The target is a bacterial Roadblock/LAMTOR2 domain-containing protein.

Target sequence: MEEVLRKLDKEMGVTGSAIVSKDGLIIASALDQDEESIAGMAASVFQNASTTSGIMAIGTIGMITLEGDKGKAFMIDLPDAFLVVLTNSEVNLGRLRIEIRKAANQLRTQM

Starting nanobody, numbered sequentially rather than by an antibody scheme: DVQLVESGGGLVQPGGSLRLSCAASESISSIRRLAWYRQGPGEQRELVAVINSYGDTNYADSVKGRFTISRDNAKNMVYLLMSNLRPEDTAVYYCNRVPPGPWGQGTQVTVSS

Predicted starting complex, target first:
């Protein structure tokens, strides 16, 4: 798992990443600060979005994106976990989406 | 917060080289990513080079092949070796973590013929 986070770390626009259980516990971390708070909030956001997606008839959520004025957060569904990726606002979304998909696929083979 | 103090800037001719230094007030061994940023006249601050705790590096396209970032955890130092400098490299250079904490004063690099 740490090797996947290390690969994401090589992207200029990535500012941090983590693998978080569905209960909001850190499984693996490439975050310098606020690890437990980020993990807990990401799990809560994903659970609420999953409930909402059913009501909105958009099916199972595979990914959530938060876009702020200082950066972006991506939360990707995995078996029994989430992949959290934090970025600056200038990140190349095309290349980032490719790297996130690679990371998620690799993690699914390890879980 | 760790305090980071930049030094080594100066006036150089195009094609010249400089080595910038960044001294930390405390251990950097626990800091996962360290970086150099720069801000040119009238411009926003931009990320130039990044190094992680494994020694992996990445660079902005504008400086690839000319700049080298390194870190020395034993000395609590971060370096930026700049070679083949161009007038567009003129800026105040800053050292920080990623994402950044408080900014230091920076060090001025001026490339002028």
């Amino acid at each position: 798992m740490e090797e996947v986070l290390r690969k994401l770390d090589k992207e200029m626009g990535v500012t941090g990443s983590a693998i978080v259980s569905k209960d909001g516990l850190i499984i693996a971390s490439a975050l310098d600060q606020d690890e437990e708070s980020i993990a807990g909030m990401a799990a809560s956001v994903f659970q609420n979005a999953s409930t909402t997606s059913g009501i909105m008839a958009i099916g199972t959520i595979g990914m959530i994106t938060l876009e702020g004025d200082k950066g972006k957060a991506f939360m990707i569904d995995l078996p029994d976990a989430f992949l959290v990726v934090l970025t600056n606002s200038e990140v190349n979304l095309g290349r980032l989406r490719i790297e996130i998909r690679k990371a998620a696929n690799q993690l699914r083979t390890q879980m | 917060d760790v305090q980071l103090v930049e030094s080594g800037g100066g006036l150089v001719q195009p094609g010249g080289s400089l080595r910038l230094s960044c001294a930390a007030s405390e251990s950097i061994s626990s800091i996962r990513r360290l970086a150099w940023y720069r801000q040119g006249p009238g411009e926003q601050r931009e990320l130039v080079a990044v190094i992680n705790s494994y020694g992996d590096t990445n660079y902005a396209d504008s400086v690839k092949g000319r700049f080298t970032i390194s870190r020395d955890n034993a000395k609590n130092m971060v370096y930026l070796l700049m070679s083949n400098l161009r007038p567009e490299d003129t800026a105040v250079y800053y050292c920080n973590r990623v994402p950044p904490g408080p900014w230091g004063q920076g060090t001025q690099v001026t490339v002028s013929s």

All structures and effects on binding described here are computed predictions, not laboratory measurements.

## Positions 32 and 56

The first variant has histidine in place of Arg32 in the binder's CDR1 and alanine in place of Asp56 in CDR2. Predicted affinity falls sharply, and no reliable complex emerges. Originally, Arg32 forms salt bridges with target Asp9 and Asp32, and Asp56 pairs with target Arg6. Losing these charge pairs is a likely cause, though the mutations cannot be judged separately.

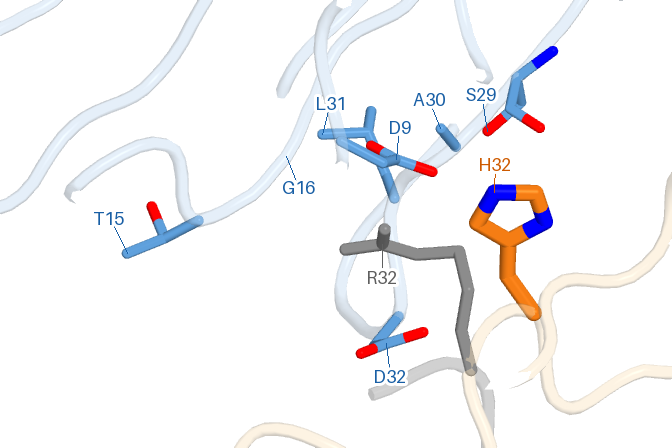
Histidine (orange) in place of binder Arg32 (gray), with target residues including Asp9, Ala30 and Asp32 in blue. These views use one predicted model apiece and draw its polar contacts as dashes; the text goes by what most predictions agree on, which may be fewer bonds.

## Position 59

Lysine in place of Tyr59 in CDR2 leaves computed binding about the same. Either side chain only grazes target Met12, so there is apparently little to lose here. The starting design remains the running best.

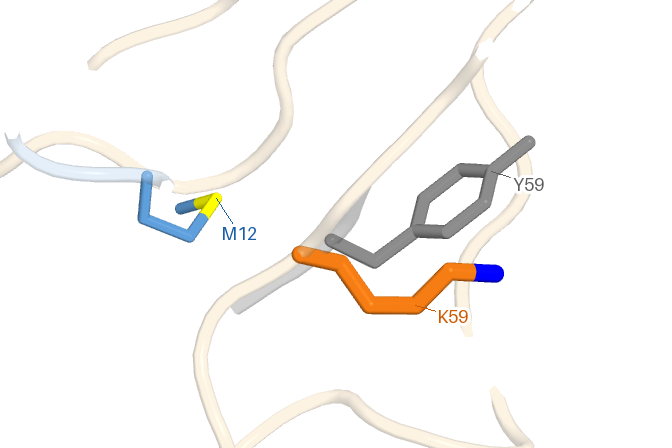
Lysine in place of Tyr59, with target Met12.

## Positions 50 and 59

With glutamine in place of Val50 and valine in place of Tyr59, both in CDR2, the nanobody is a better predicted binder. Gln50 keeps the packing against target Met12 and adds a hydrogen bond to the backbone of target Asp9, which a valine side chain cannot make. Binder Arg32 also shifts, giving up bonds to target Asp9, Thr15 and Ala30 for contacts with Leu31 and Asp32. Because Val59 remains peripheral, Gln50 is the likelier contributor, but it is not tested alone. Both mutations enter the running best.

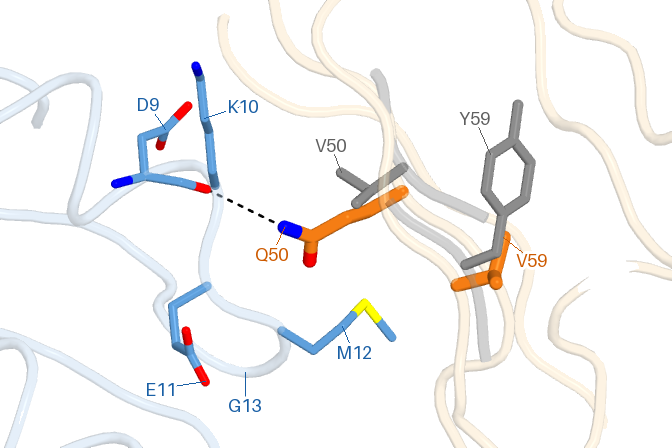
Glutamine in place of Val50 and valine in place of Tyr59, with target Asp9 through Gly13.

## Positions 33 and 59

Asparagine in place of Arg33 in CDR1, together with serine in place of Val59, gives a far poorer predicted binder with no dependable placement. Arg33 ordinarily pairs with target Asp9 and hydrogen bonds to the backbone of target Thr15 and Ala30. Short, neutral asparagine probably cannot sustain this network, whereas position 59 has little contact to lose.

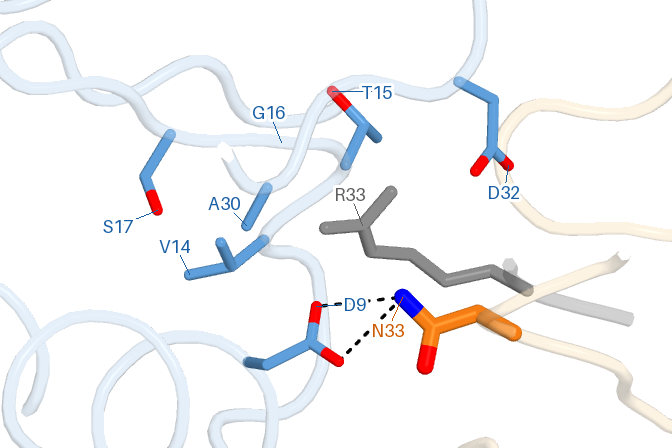
Asparagine in place of Arg33, with target Asp9, Thr15 and Ala30.

## Position 97

Tyrosine in place of Arg97 in CDR3 is predicted to be harmful. The salt bridge to target Asp32 disappears, and tyrosine finds no lasting contact. Binder Arg32 also loses its hydrogen bond to the backbone of target Leu31. This acidic loop appears to suit a positive partner better than an aromatic ring.

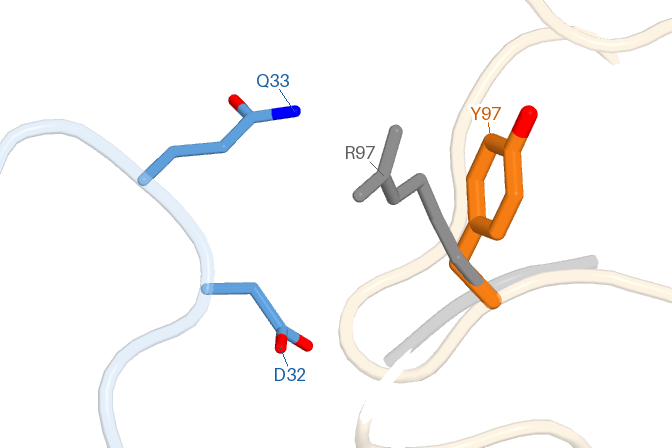
Tyrosine in place of Arg97, with target Asp32 and Gln33.

## Positions 31 and 50

This variant carries leucine in place of Ile31 in CDR1 and asparagine in place of Gln50. Computed binding goes down steeply, and the binding mode becomes uncertain. Ile31 only brushes target Asp32, while Gln50 reaches the backbone of target Asp9. The shorter amide may miss that bond, but the original valine supports a complex without it, so the contacts do not fully explain the loss.

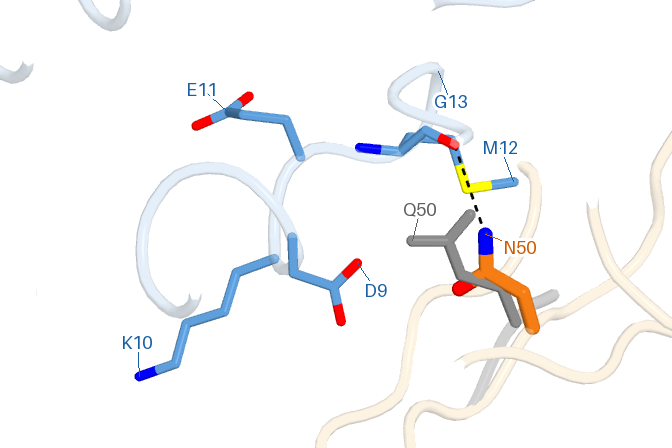
Asparagine in place of Gln50, with target Asp9 through Gly13.

## Positions 54 and 97

With aspartate in place of Tyr54 in CDR2 and valine in place of Arg97, the nanobody is predicted to bind far worse. No trustworthy arrangement is found. The mutations remove both a ring that lies against target Arg6 and the charge that pairs with target Asp32, plausibly weakening separate parts of the interface at once.

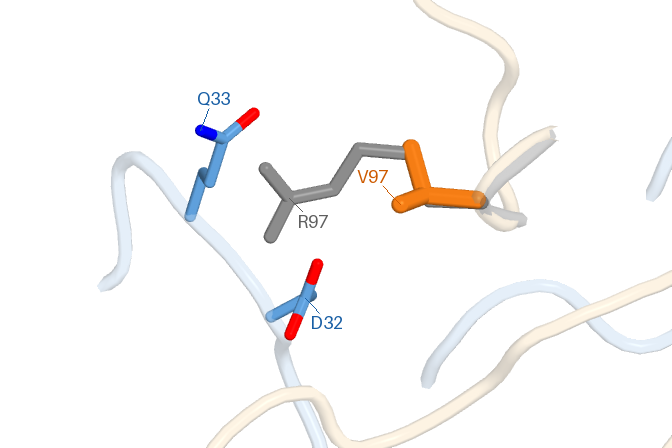
Valine in place of Arg97, overlaid on the earlier design's pose, with target Asp32 and Gln33.

## Aspartate at position 54

Aspartate in place of Tyr54, now alone, makes a poorer predicted binder, though less severely than the preceding pair. Despite its complementary charge, aspartate scarcely reaches target Arg6, suggesting that the ring's packing surface is worth more here than a negative charge. The milder outcome also implies that valine at position 97 adds to the preceding loss.

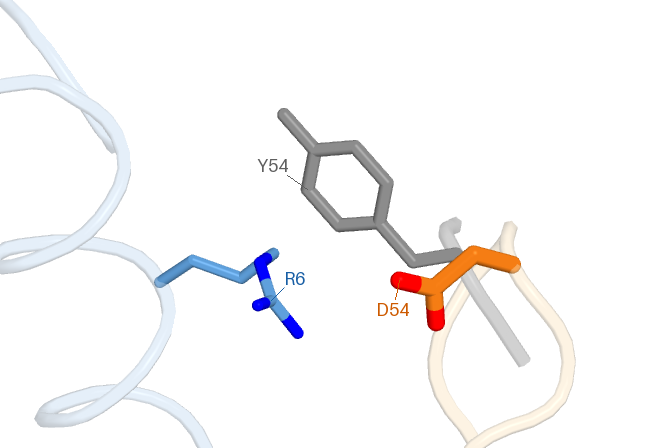
Aspartate in place of Tyr54, with target Arg6.

## Positions 33 and 56

Tyrosine in place of Arg33 is combined with asparagine in place of Asp56. Predicted affinity falls greatly, leaving no well-defined complex. Neither replacement is charged, so the respective salt bridges to target Asp9 and Arg6 cannot form. Either loss, or the bulk of the new ring, could be responsible.

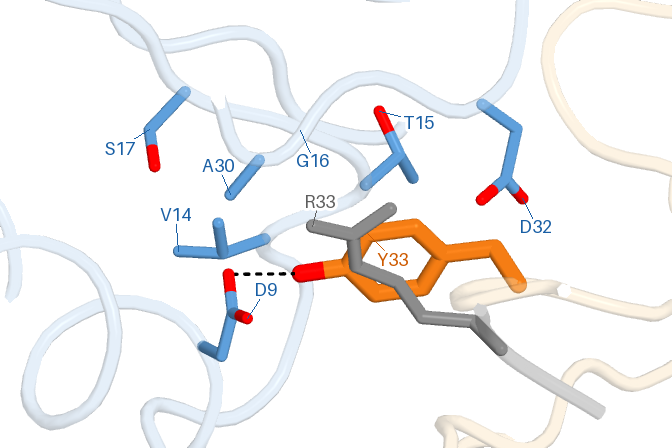
Tyrosine in place of Arg33, with target Asp9, Thr15 and Ala30.

## Serine at position 54

With serine in place of Tyr54, computed binding goes down. Like aspartate, serine makes only glancing contact with target Arg6, and binder Arg32 stops packing against target Asp32. Since a small neutral residue also fares poorly, lost surface is a better common explanation than charge.

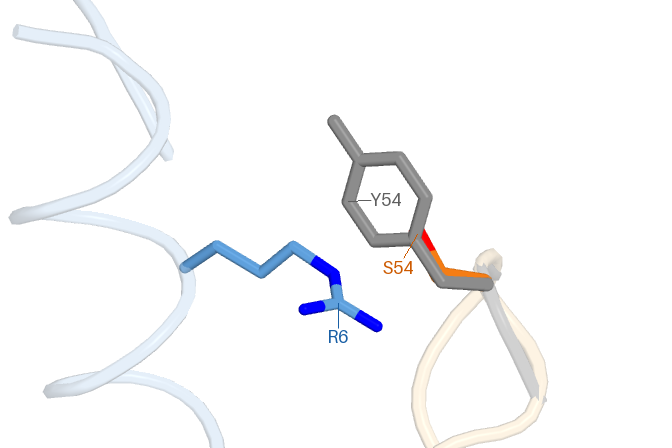
Serine in place of Tyr54, with target Arg6.

## Positions 31 and 58

Methionine in place of Ile31 and tyrosine in place of Asn58 in CDR2 are together predicted to be very harmful. The nanobody can no longer be placed with confidence. Asn58 normally hydrogen bonds to the backbone of target Lys10 and rests against Met12, a site that may be too tight for a ring. Ile31 is peripheral, but an effect of methionine cannot be excluded.

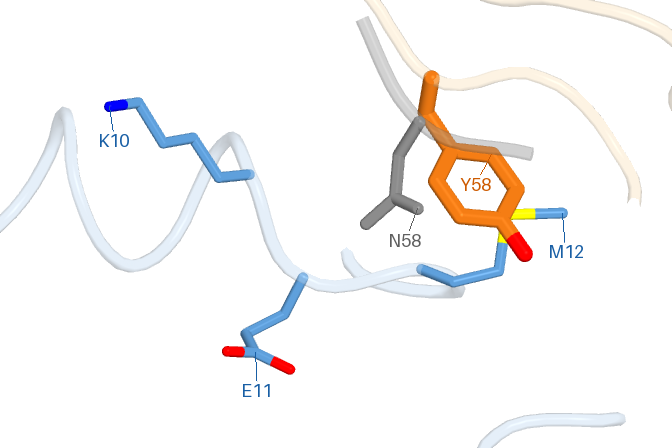
Tyrosine in place of Asn58, with target Lys10, Glu11 and Met12.

## Asparagines at positions 32 and 56

A variant with asparagine in place of both Arg32 and Asp56 is a much poorer predicted binder and has no settled orientation. In the running best, Arg32 lies along target Ala30 to Asp32, and Asp56 pairs with target Arg6. Asparagine lacks the reach of the first and the charge of the second, and either deficit may matter.

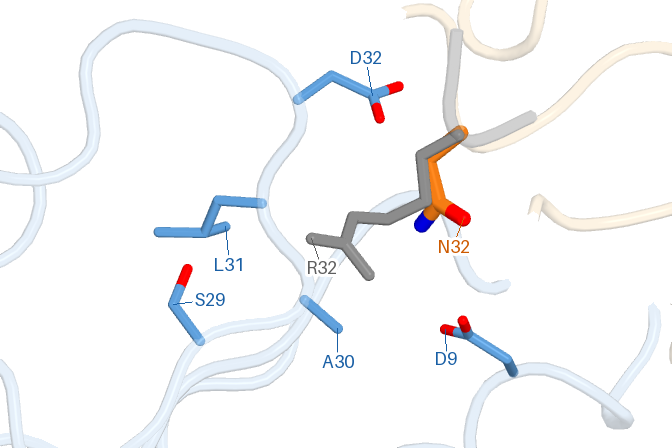
Asparagine in place of Arg32, with target Ala30, Leu31 and Asp32.

## Positions 32 and 97

With methionine in place of Arg32 and lysine in place of Arg97, predicted affinity falls. Met32 still packs against target Ala30 but loses the contacts with Leu31 and Asp32. Lys97, although positive, forms no bridge to target Asp32 and merely skims Gln33. Binder Arg33 picks up a salt bridge to that aspartate, apparently without making up the difference.

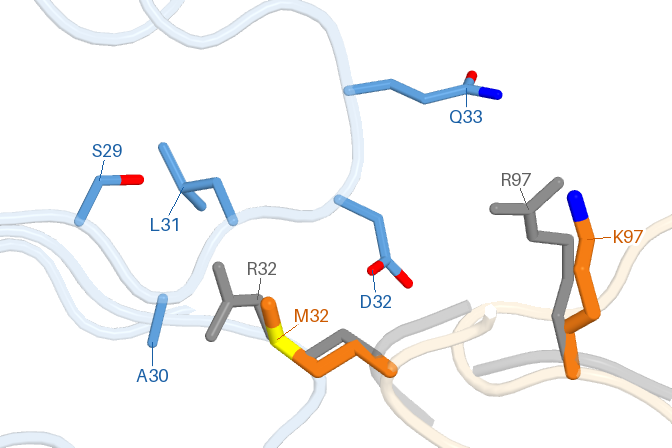
Methionine in place of Arg32 and lysine in place of Arg97, with target Ser29 through Gln33.

## Positions 29 and 54

Alanine in place of the binder's Ser29 in CDR1 accompanies tryptophan in place of Tyr54. Computed binding goes up. Whereas tyrosine packs only against target Arg6, the larger indole spreads across Glu2, Arg6 and Asp9 of the target helix, reaches Ala30 and hydrogen bonds to Glu2. Binder position 29 makes no persistent contact before or after. Tryptophan is thus the probable source of the gain, although it is not isolated, and both mutations are carried forward.

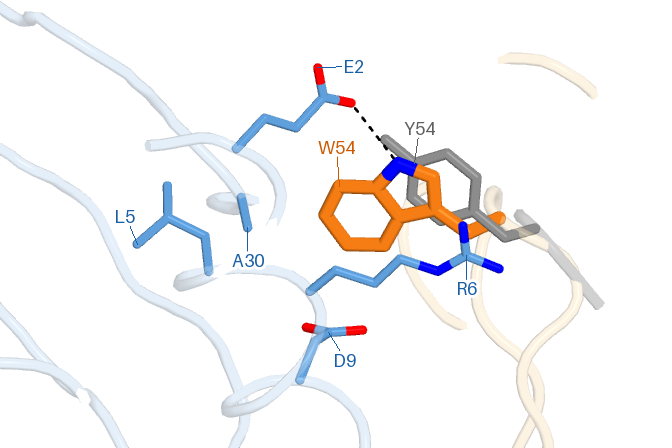
Tryptophan in place of Tyr54, with target Glu2, Arg6, Asp9 and Ala30.

## Positions 56 and 99

The variant with glutamate in place of Asp56 and threonine in place of Pro99 in CDR3 is predicted to bind much worse. Glu56 retains the salt bridge to target Arg6 and the packing against Arg6 and Lys10, but Thr99 largely loses proline's contact with target Thr15. Binder Arg32 also lets go of target Ser29 and Asp32. A longer acid or a less rigid CDR3 might displace the binder, and this variant cannot distinguish the two.

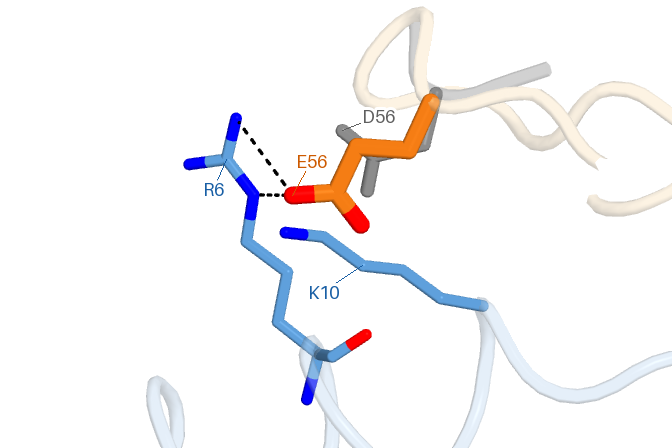
Glutamate in place of Asp56, with target Arg6 and Lys10.

## Position 98

With leucine in place of Val98 in CDR3, predicted affinity rises. Both residues pack against target Thr15, and the new bonds appear elsewhere. The backbone of framework Leu47 hydrogen bonds to target Glu90, and Gln50 to the backbone of target Glu11 and Gly13. The longer aliphatic side chain may seat the nanobody more favorably. Leu98 joins the running best.

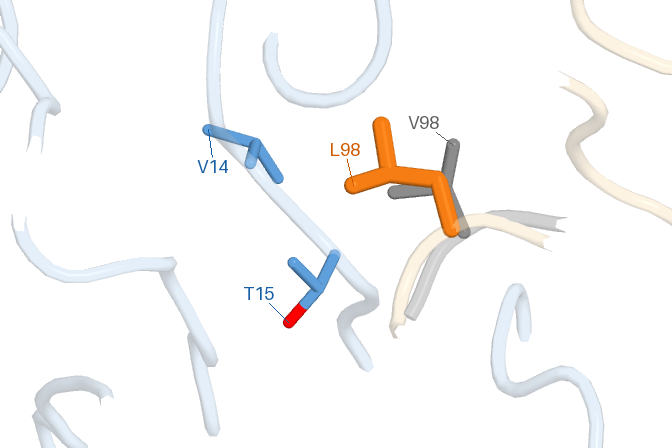
Leucine in place of Val98, with target Val14 and Thr15.

## Positions 58 and 98

Phenylalanine in place of Asn58 and tyrosine in place of Leu98 yield a far poorer predicted binder without a credible docked structure. Phenylalanine cannot reproduce the hydrogen bond to the backbone of target Lys10, and tyrosine may crowd target Thr15. This echoes the earlier ring at position 58, though again a second mutation clouds the inference.

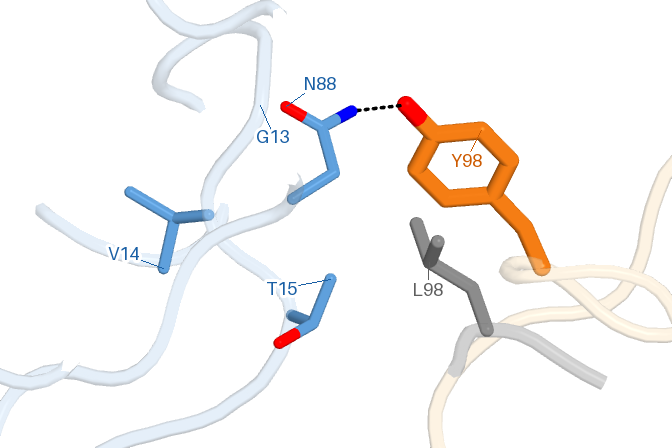
Tyrosine in place of Leu98, with target Gly13, Val14, Thr15 and Asn88.

## Lysine at position 32

Lysine in place of Arg32 is predicted to be harmless but brings no gain, so arginine stays. Lysine gives up the contacts with target Ser29, Ala30 and Leu31, while still packing against target Asp32 and bonding to it through its own backbone. A long, positive side chain beside that aspartate therefore seems sufficient.

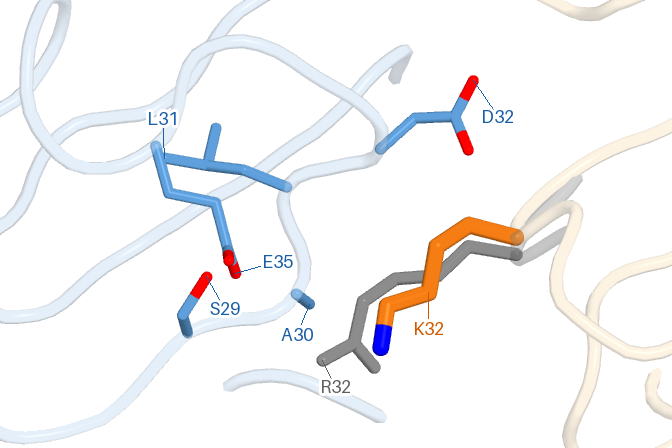
Lysine in place of Arg32, with target Ser29 through Asp32 and Glu35.

## What the predictions favor

The best design overall carries Ala29, Gln50, Trp54, Val59 and Leu98. It is a far better predicted binder than the starting nanobody, and its interface is modelled with confidence.

Final sequence: DVQLVESGGGLVQPGGSLRLSCAASESIASIRRLAWYRQGPGEQRELVAQINSWGDTNVADSVKGRFTISRDNAKNMVYLLMSNLRPEDTAVYYCNRLPPGPWGQGTQVTVSS

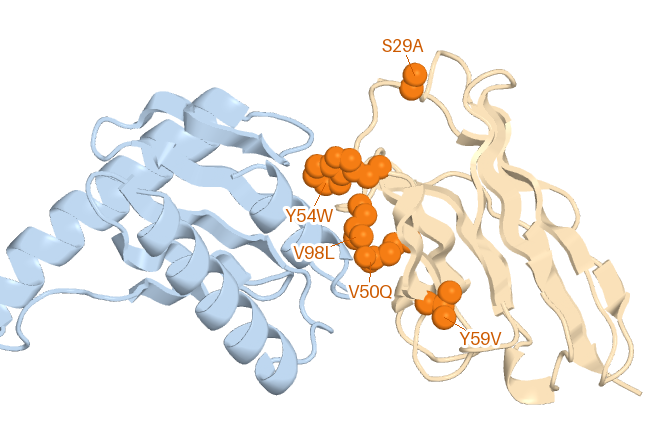
The final complex, with the target pale blue, the binder pale orange and side chains that differ from the start as orange spheres.

The predictions favor a binder that matches the target's charges. Binder Arg33 pairs with target Asp9, Arg97 with target Asp32, and Asp56 with target Arg6, while position 32 accepts arginine or lysine. Around target Met12, the favored residues are the amides Gln50 and Asn58, which combine packing with hydrogen bonds to the target backbone, supported by framework Leu47. A broad aromatic side chain at position 54 covers the target helix, and Leu98 and Pro99 supply nonpolar packing against target Thr15. Position 59 appears permissive.

The predictions most directly disfavor small residues at position 54 and tyrosine at position 97. On the less certain evidence of paired mutations, they also argue against replacing Arg33, Asp56 or Pro99, putting short polar residues at positions 32 or 50, and introducing aromatic rings at positions 58 or 98.